The surface that this binder covers on its target, a UspA domain-containing protein, takes in the edge of a β-sheet, a neighbouring helix and loop rich in hydrophobic side chains, and charged residues around the rim. The binder is a 79-residue miniprotein that meets this surface with a short strand and its helices.

Target sequence: MSILVGYVPTPVGEAAVRAAVEEASLREEPLLVVNSVREGALADPTVASDDDLRRVTDAAAAAGVDCTVLQPSHRSDLAEEILDLAREHDVSRIVIGLRQRTQVGKFIMGSHAQRILLQADRPVLAVKAPDAHL

Starting binder sequence: EEEEELEALYKSPSYYDTAESIADNLFDDFREEKGIKEDDPGYEKIKKPFVAYQIREILKKFIKNGIYVLADGEKPILR

Backbone model:
């Protein structure tokens, strides 16, 4: 069985990968890194570059974790794709990042993360980090 | 015991704030469906118990389904 992590090349996505690599190492399980690409969107900042993916795979290798990267495309719903891939690969757990939205003194969670947390049929590790685009 | 685990989650800002965010979103869906407006008399009398109930149910679900919420660099509390 493997651990699946939803990855985006942002501070919260990097935090999610760090937690996923540690979890995979502790459990002696392979890591499945998913960077889903919205179909037909070339200007999507959530698309990981080759350098981003090398950085991720290098971090996994440094921790002795077998790592596979998937960049599937999705038409409309990232959360559904993550949940479908988790079922398809029969993963032991899902790792996601929770981006903190900066609305005056209030934490507001994105709809994709909420849907994964409420609809997952297997353990989820959710990692909070500020989206520090400074 | 589940009651002790639940109390621990209530005291955790990571878990509580996450559950509260979800509960707030669920209330927004509910009030939109029922036509409840923020300036209605008794709005808070409807919102407060709804949100409190949902936070409790969400945290119970986190325990049951093995949902962990942590800040970067923390270790999981429950597993």

All structures and outcomes here are computed, and none comes from an experiment. Each variant is built on the best design so far, called the current lead, which at first is the starting binder.

## Position 25

With arginine in place of the binder's Asn25, would it lose grip on the target? No, its predicted grip stays about the same. Asn25, in the second helix, hydrogen-bonds to target Gln114. Arginine instead lies against target Ser111 and Gln114 and bonds to the Met109 backbone, while binder Phe62 gains contact with target Leu117. The exchange seems roughly even, and the starting binder remains the current lead.

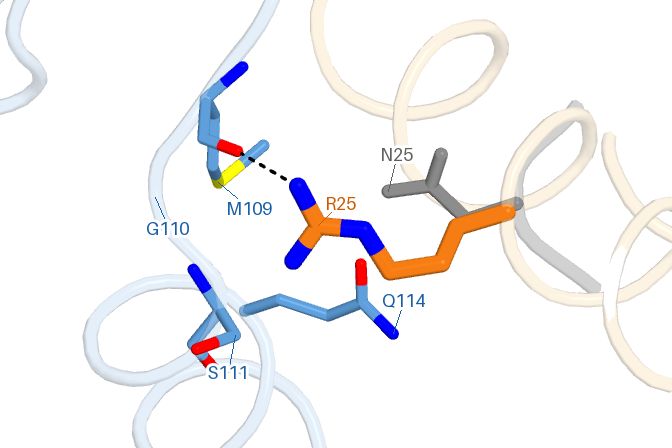
Arginine (orange) in place of binder Asn25 (gray), with target Met109, Gly110, Ser111 and Gln114 in blue. Throughout, dashed lines are the polar contacts of just the one model drawn; only those that persist from model to model count as bonds in the text.

## Position 70

What does isoleucine in place of Leu70, in the binder's strand, do to affinity? It raises predicted affinity, and this variant becomes the current lead. Either residue rests on target Leu125 and Val127 and makes backbone hydrogen bonds with Ala126 and Lys128. Binder Pro76 now also reaches target Leu125. Side chains branched at the β-carbon favor strands, so isoleucine may steady the pairing with the target's sheet.

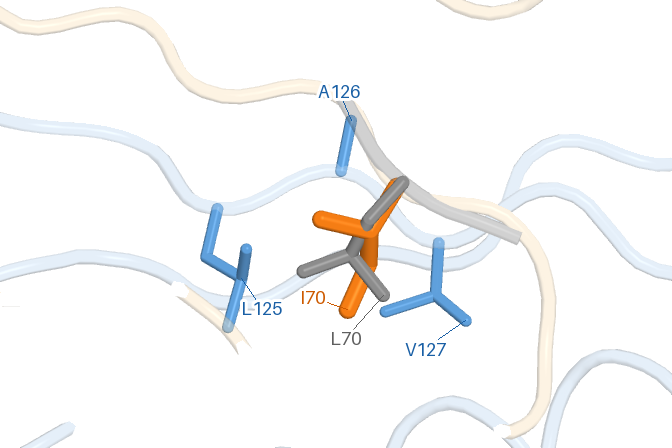
Isoleucine in place of binder Leu70, beside target Leu125, Ala126 and Val127.

## Positions 14 and 67

Is a variant with tryptophan in place of Ser14 and valine in place of Ile67 worse at binding than the current lead? Yes, it is predicted to be worse, and is set aside. In the second helix, tryptophan leans on target Lys128, which serine only grazes. In the strand, valine keeps isoleucine's contact with target Val124. The ring may be too bulky or the valine too small, but the contacts do not settle it.

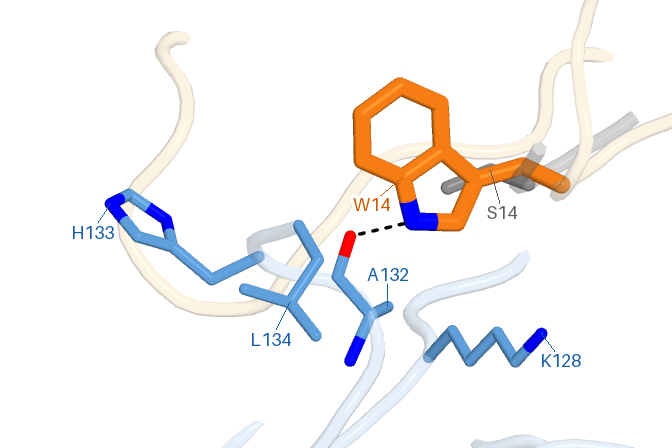
Tryptophan in place of binder Ser14, with target Lys128, Ala132, His133 and Leu134.

## Position 72

Is glycine in place of the binder's Asp72 a gain-of-affinity substitution? No, it reduces predicted affinity, so aspartate stays. From the loop after the strand, Asp72 touches target Ala15 and forms a salt bridge with target Arg18. Glycine keeps only the backbone hydrogen bond with target Lys128. Losing the charge pair probably matters, and glycine may also make the loop floppier.

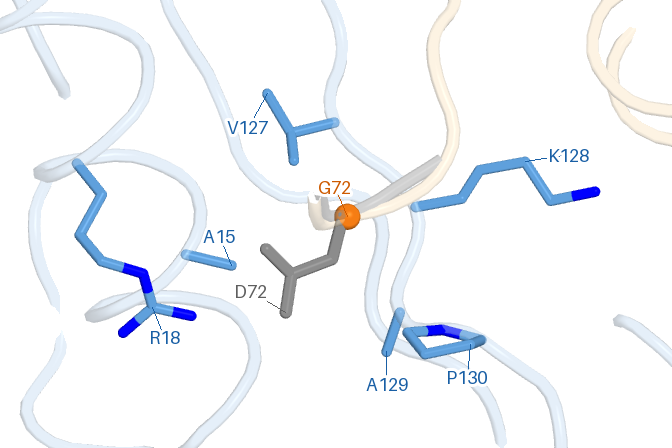
Glycine in place of binder Asp72, near target Ala15, Arg18 and Lys128.

## Position 77

If leucine were put in place of Ile77, would the binder's grip loosen? No, its modelled grip is much the same, and the current lead stands. Neither side chain makes lasting contact with the target from this loop, so rearranging the branch probably changes little at the interface.

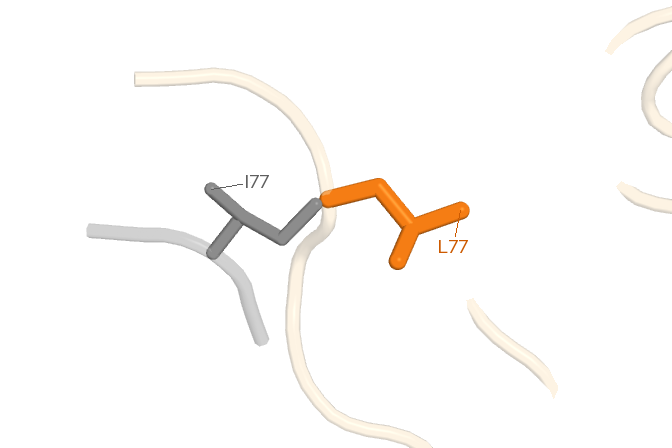
Leucine in place of binder Ile77, with no target residue close enough to draw.

## Position 14

What happens to affinity with glutamine in place of the binder's Ser14? Predicted affinity is essentially unchanged, and serine is retained. A glancing contact with target Lys128 becomes a hydrogen bond from the glutamine's backbone. That lysine also gains a hydrogen bond with binder Thr18 but loses its salt bridge with binder Asp17, so it may simply be trading partners.

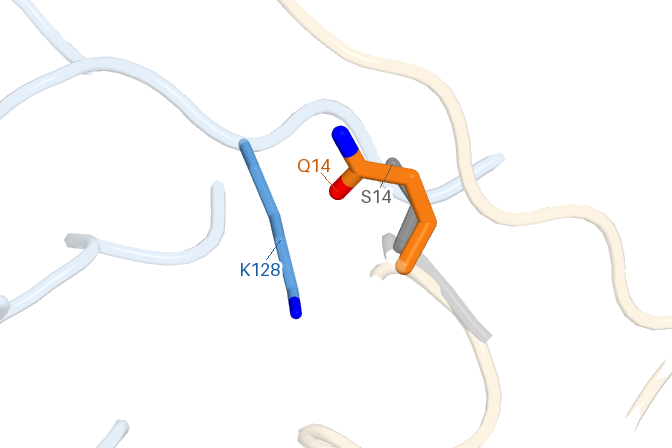
Glutamine in place of binder Ser14, beside target Lys128.

## Positions 67 and 72

Does a variant with leucine in place of Ile67 and glutamine in place of Asp72 bind less well than the current lead? Yes, its computed binding is worse, and neither substitution is kept. Leucine adds target Leu117 to the existing Val124 contact. Glutamine holds the backbone bond with target Lys128 and touches Pro130, but gives up target Ala15 and the Arg18 salt bridge.

Elsewhere, binder Ser14, Thr18 and Asn25 gain hydrogen bonds, binder Gly66 loses its backbone bond with target Val124, and binder Asp17 and Lys75 lose their salt bridges. The missing charge at position 72 echoes the glycine variant, though leucine could share the blame.

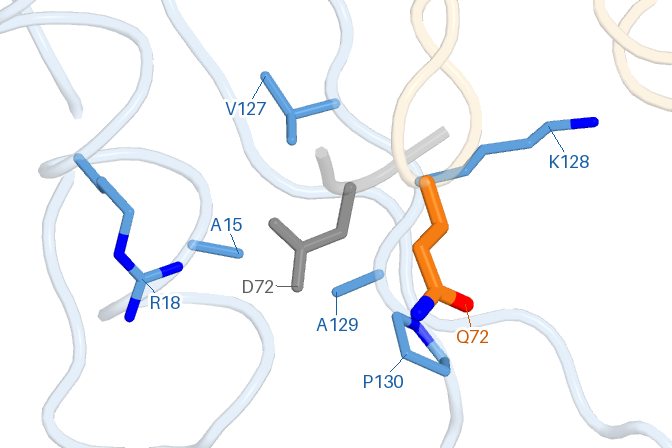
Glutamine in place of binder Asp72, near target Ala15, Arg18, Lys128 and Pro130.

## Position 24

Does asparagine in place of Asp24, in the binder's second helix, bring a gain in affinity? No, predicted affinity holds about level, and the current lead stays. The neutral amide gives up aspartate's salt bridge with target Lys106, and binder Lys75 loses its bridge with target Glu22. These pairs may be worth little, as is common where water competes for the charges.

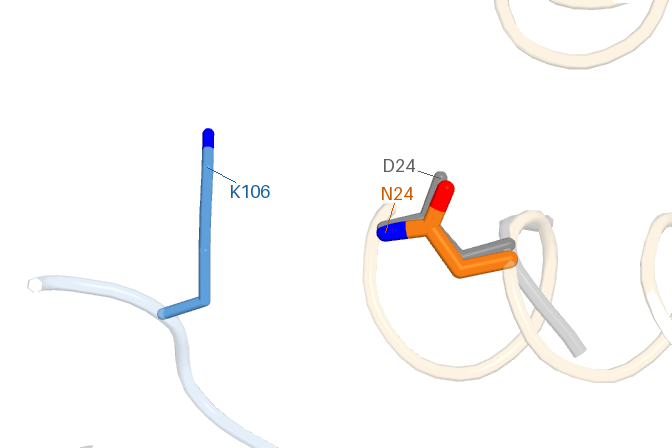
Asparagine in place of binder Asp24, with target Lys106.

## Position 14 again

Would glutamate in place of Ser14 cost the binder some grip? No, the expected grip is about the same, and the substitution is not carried forward. Glutamate lies against target Lys128, which serine hardly reaches, and bonds to it through the binder's backbone. No new salt bridge appears, and binder Asp17 loses its own to that lysine, so gain and loss may cancel again.

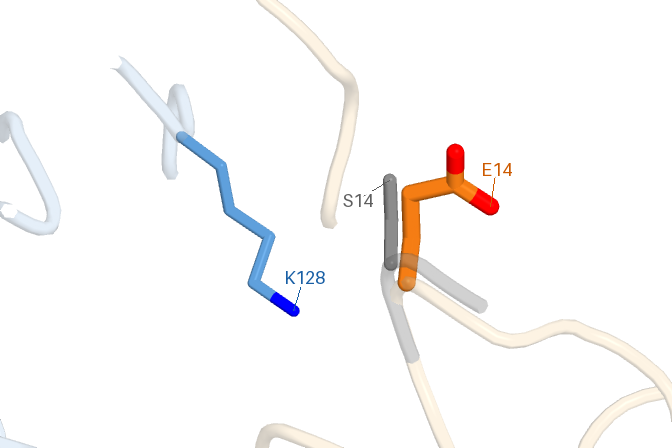
Glutamate in place of binder Ser14, beside target Lys128.

## Positions 18 and 76

What do valine in place of the binder's Thr18 and glutamate in place of its Pro76 do to affinity? They leave predicted affinity about where it is, and neither is adopted. Threonine in the second helix touches target Met109, and the similarly shaped but nonpolar valine reaches Phe107 too. In the loop, glutamate loses proline's contact with target Leu125. The effects could offset each other, or both could be small.

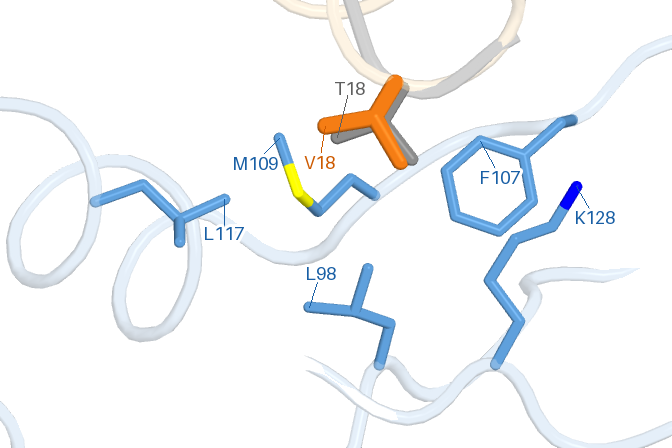
Valine in place of binder Thr18, among target Leu98, Phe107, Met109, Leu117 and Lys128.

## Positions 68 and 70

Is a variant with methionine in place of Tyr68 and aspartate in place of Ile70 a poorer binder than the current lead? Yes, it is predicted to be poorer, and is dropped. Both strand positions keep their backbone hydrogen bonds, and methionine adds contact with target Arg93 and Leu125. Aspartate, however, loses isoleucine's hold on target Leu125 and Val127, and binder Asp72 parts from target Ala15 and Arg18. Target Lys128 also exchanges binder Asp17 for the Ser14 backbone. A charge facing hydrophobic side chains is the likelier cause, although it is not tested alone.

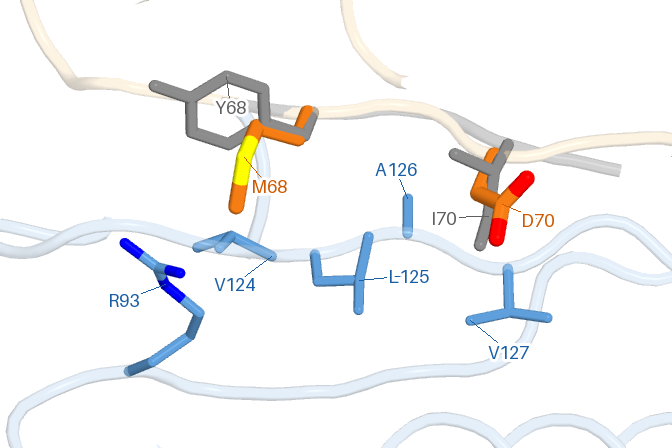
Methionine in place of binder Tyr68 and aspartate in place of Ile70, with target Arg93 and Val124 through Val127.

## Positions 22 and 79

Does the binder gain affinity with alanine in place of Ile22 and glutamine in place of Arg79? No, the pair reduces predicted affinity and is not kept. From the second helix, Ile22 nestles against target Met109, Gln114 and Leu118, whereas alanine reaches only Gln114. At the binder's tail, glutamine loses a faint contact with target Arg27. The lost hydrophobic packing looks more important, but this variant cannot separate the two.

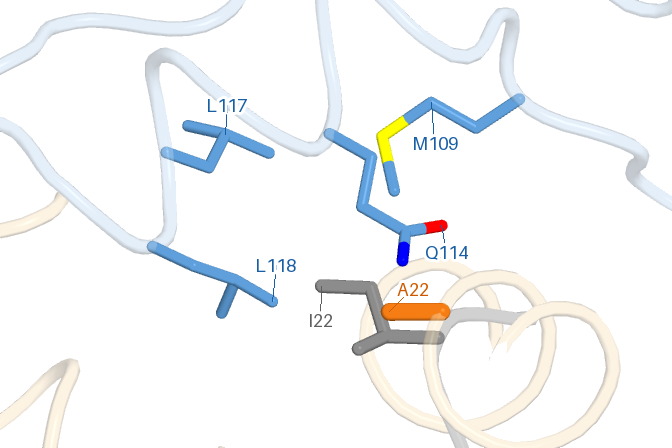
Alanine in place of binder Ile22, facing target Met109, Gln114, Leu117 and Leu118.

## Position 22

If glutamine alone were put in place of Ile22, would the binder lose grip? Yes, its predicted grip loosens greatly, so isoleucine stays. Glutamine still touches target Met109 and Gln114, but target Leu118 loses contact with both this position and binder Lys61. At target Leu125, binder Tyr68 takes over from Pro76. Length is apparently not enough, and a polar amide probably sits badly in this largely hydrophobic patch.

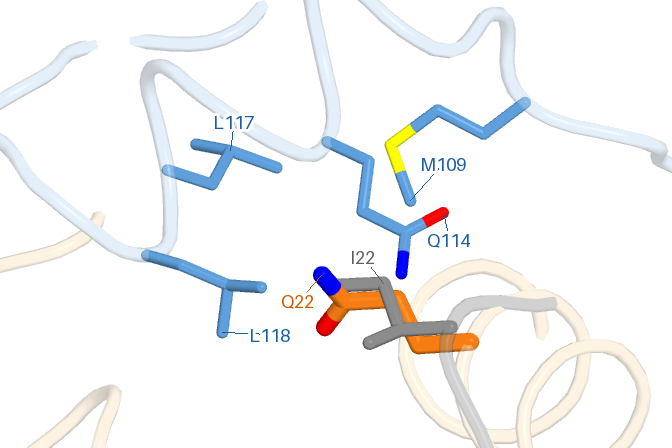
Glutamine in place of binder Ile22, facing target Met109, Gln114, Leu117 and Leu118.

## Positions 13 and 62

What becomes of affinity with serine in place of the binder's Pro13 and arginine in place of its Phe62? Predicted affinity falls sharply, and the current lead stands. Pro13, in the second helix, only brushes target Lys128, while Phe62, in the third, rests on target Leu117. The variant cannot be placed reliably on the target, so its contacts are unknown. Arginine may disrupt hydrophobic packing, or losing proline may alter the start of the helix.

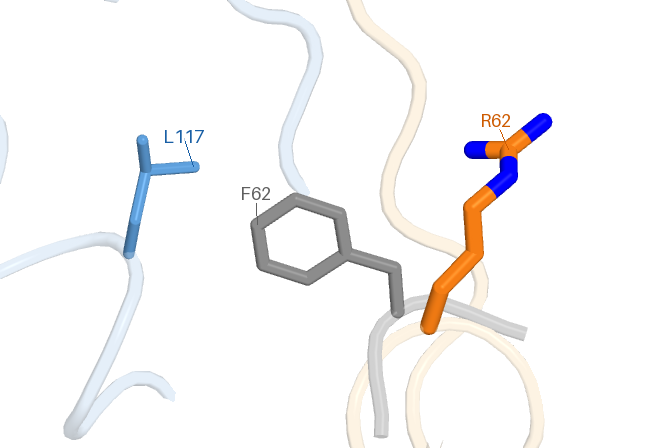
Arginine in place of binder Phe62, with target Leu117.

## Position 22 again

Is the variant with arginine in place of Ile22 worse at binding than the current lead? Yes, it is predicted to be far worse, and is discarded. Isoleucine fits against target Met109, Gln114 and Leu118, but with arginine no dependable bound arrangement emerges. Taken with alanine and glutamine, this suggests that the site needs a side chain both sizeable and nonpolar.

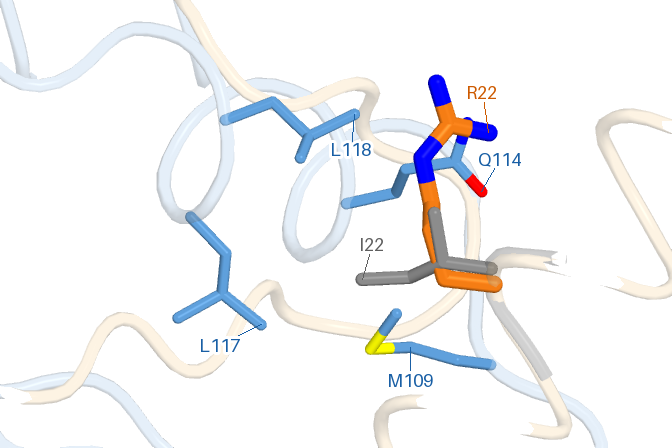
Arginine in place of binder Ile22, overlaid on the current lead's pose, with target Met109, Gln114, Leu117 and Leu118.

## Positions 17 and 61

Do histidine in place of Asp17 and arginine in place of Lys61 improve the binder's affinity? No, computed affinity is about the same, and neither is carried forward. Asp17, in the second helix, touches target Phe107 and forms a salt bridge with Lys128, while histidine only skims them. In the third helix, arginine keeps lysine's contact with target Leu118 and adds a hydrogen bond to its backbone. Binder Asn25 also bonds to the target's Met109 backbone, so the gains may balance the lost bridge.

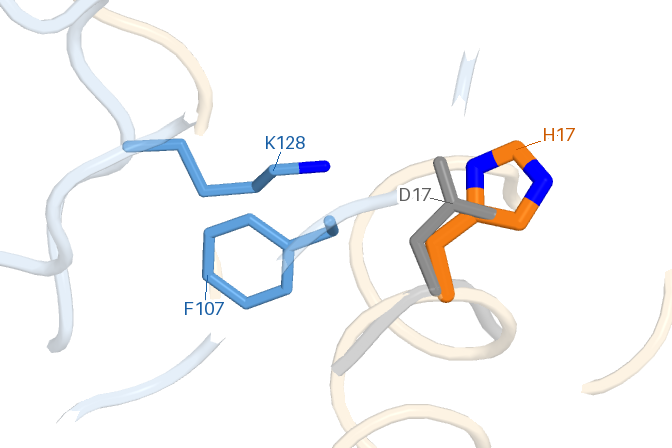
Histidine in place of binder Asp17, near target Phe107 and Lys128.

## Position 1

With serine in place of Glu1, would the binder lose grip on the target? No, its predicted grip tightens, and this variant becomes the current lead. Neither residue has a stable contact with the target from this end of the chain, so the contacts do not explain the gain.

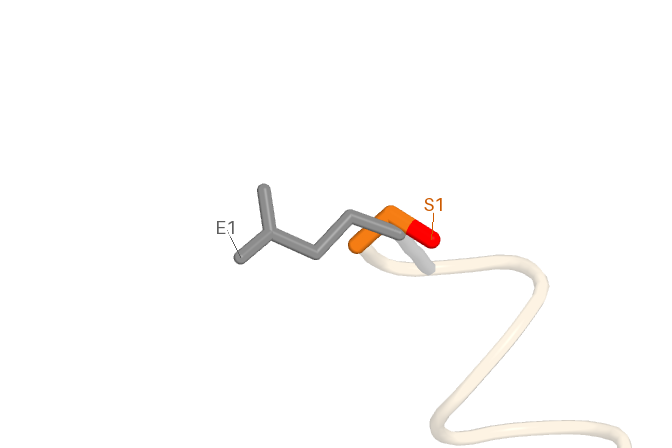
Serine in place of binder Glu1, with no target residue close enough to draw.

## Positions 21 and 64

What do alanine in place of Ser21 and arginine in place of Lys64 do to the binder's affinity? They raise predicted affinity, and both join the current lead. Alanine keeps serine's contacts with target Phe107 and Met109 while giving up a hydrogen bond to the Met109 backbone. Position 64, in the third helix, has no lasting target contact with either side chain. Alanine favors helices and may suit its nonpolar neighbours, but the credit belongs to the pair.

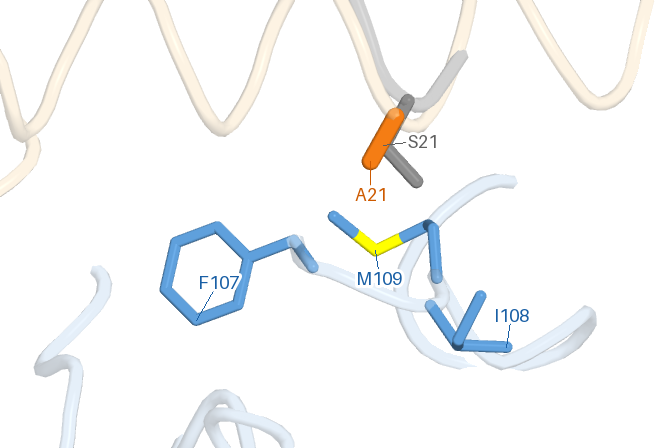
Alanine in place of binder Ser21, beside target Phe107, Ile108 and Met109.

## What this target wants

The best design carries serine in place of Glu1, alanine in place of Ser21, arginine in place of Lys64 and isoleucine in place of Leu70. It is predicted to bind far better than the start, with a confidently modelled interface.

Final binder sequence: SEEEELEALYKSPSYYDTAEAIADNLFDDFREEKGIKEDDPGYEKIKKPFVAYQIREILKKFIRNGIYVIADGEKPILR

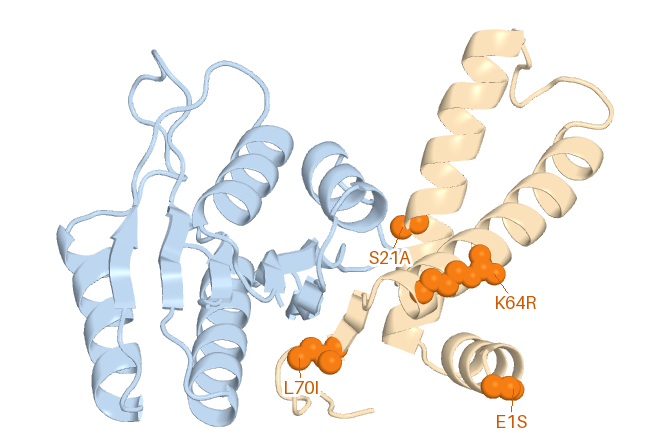
The whole final complex, with the target in pale blue, the binder in pale orange and the side chains that differ from the start as orange spheres.

The predictions favor a binder that extends the target's sheet, with the backbone of binder residues 66, 68, 70 and 72 bonded along target Val124, Ala126 and Lys128. They prefer a hydrophobic side chain at binder position 70, isoleucine over leucine, against target Leu125 and Val127. At position 72 they prefer aspartate, whose charge meets target Arg18.

On the helical side, they favor a sizeable nonpolar residue, isoleucine, at binder position 22 against target Met109 and Leu118. The best design has a small alanine beside it at 21, and retains the hydrophobic Phe62 and Ile67, though the evidence for these three comes only from paired substitutions. Binder positions 24, 25 and 77 tolerate the substitutions tried, as does position 14 with glutamine or glutamate.

The predictions argue most clearly against a polar or charged side chain at binder position 22 and against removing the aspartate at 72. With less certainty, they also argue against shrinking position 22 or placing a charge at 62 or 70.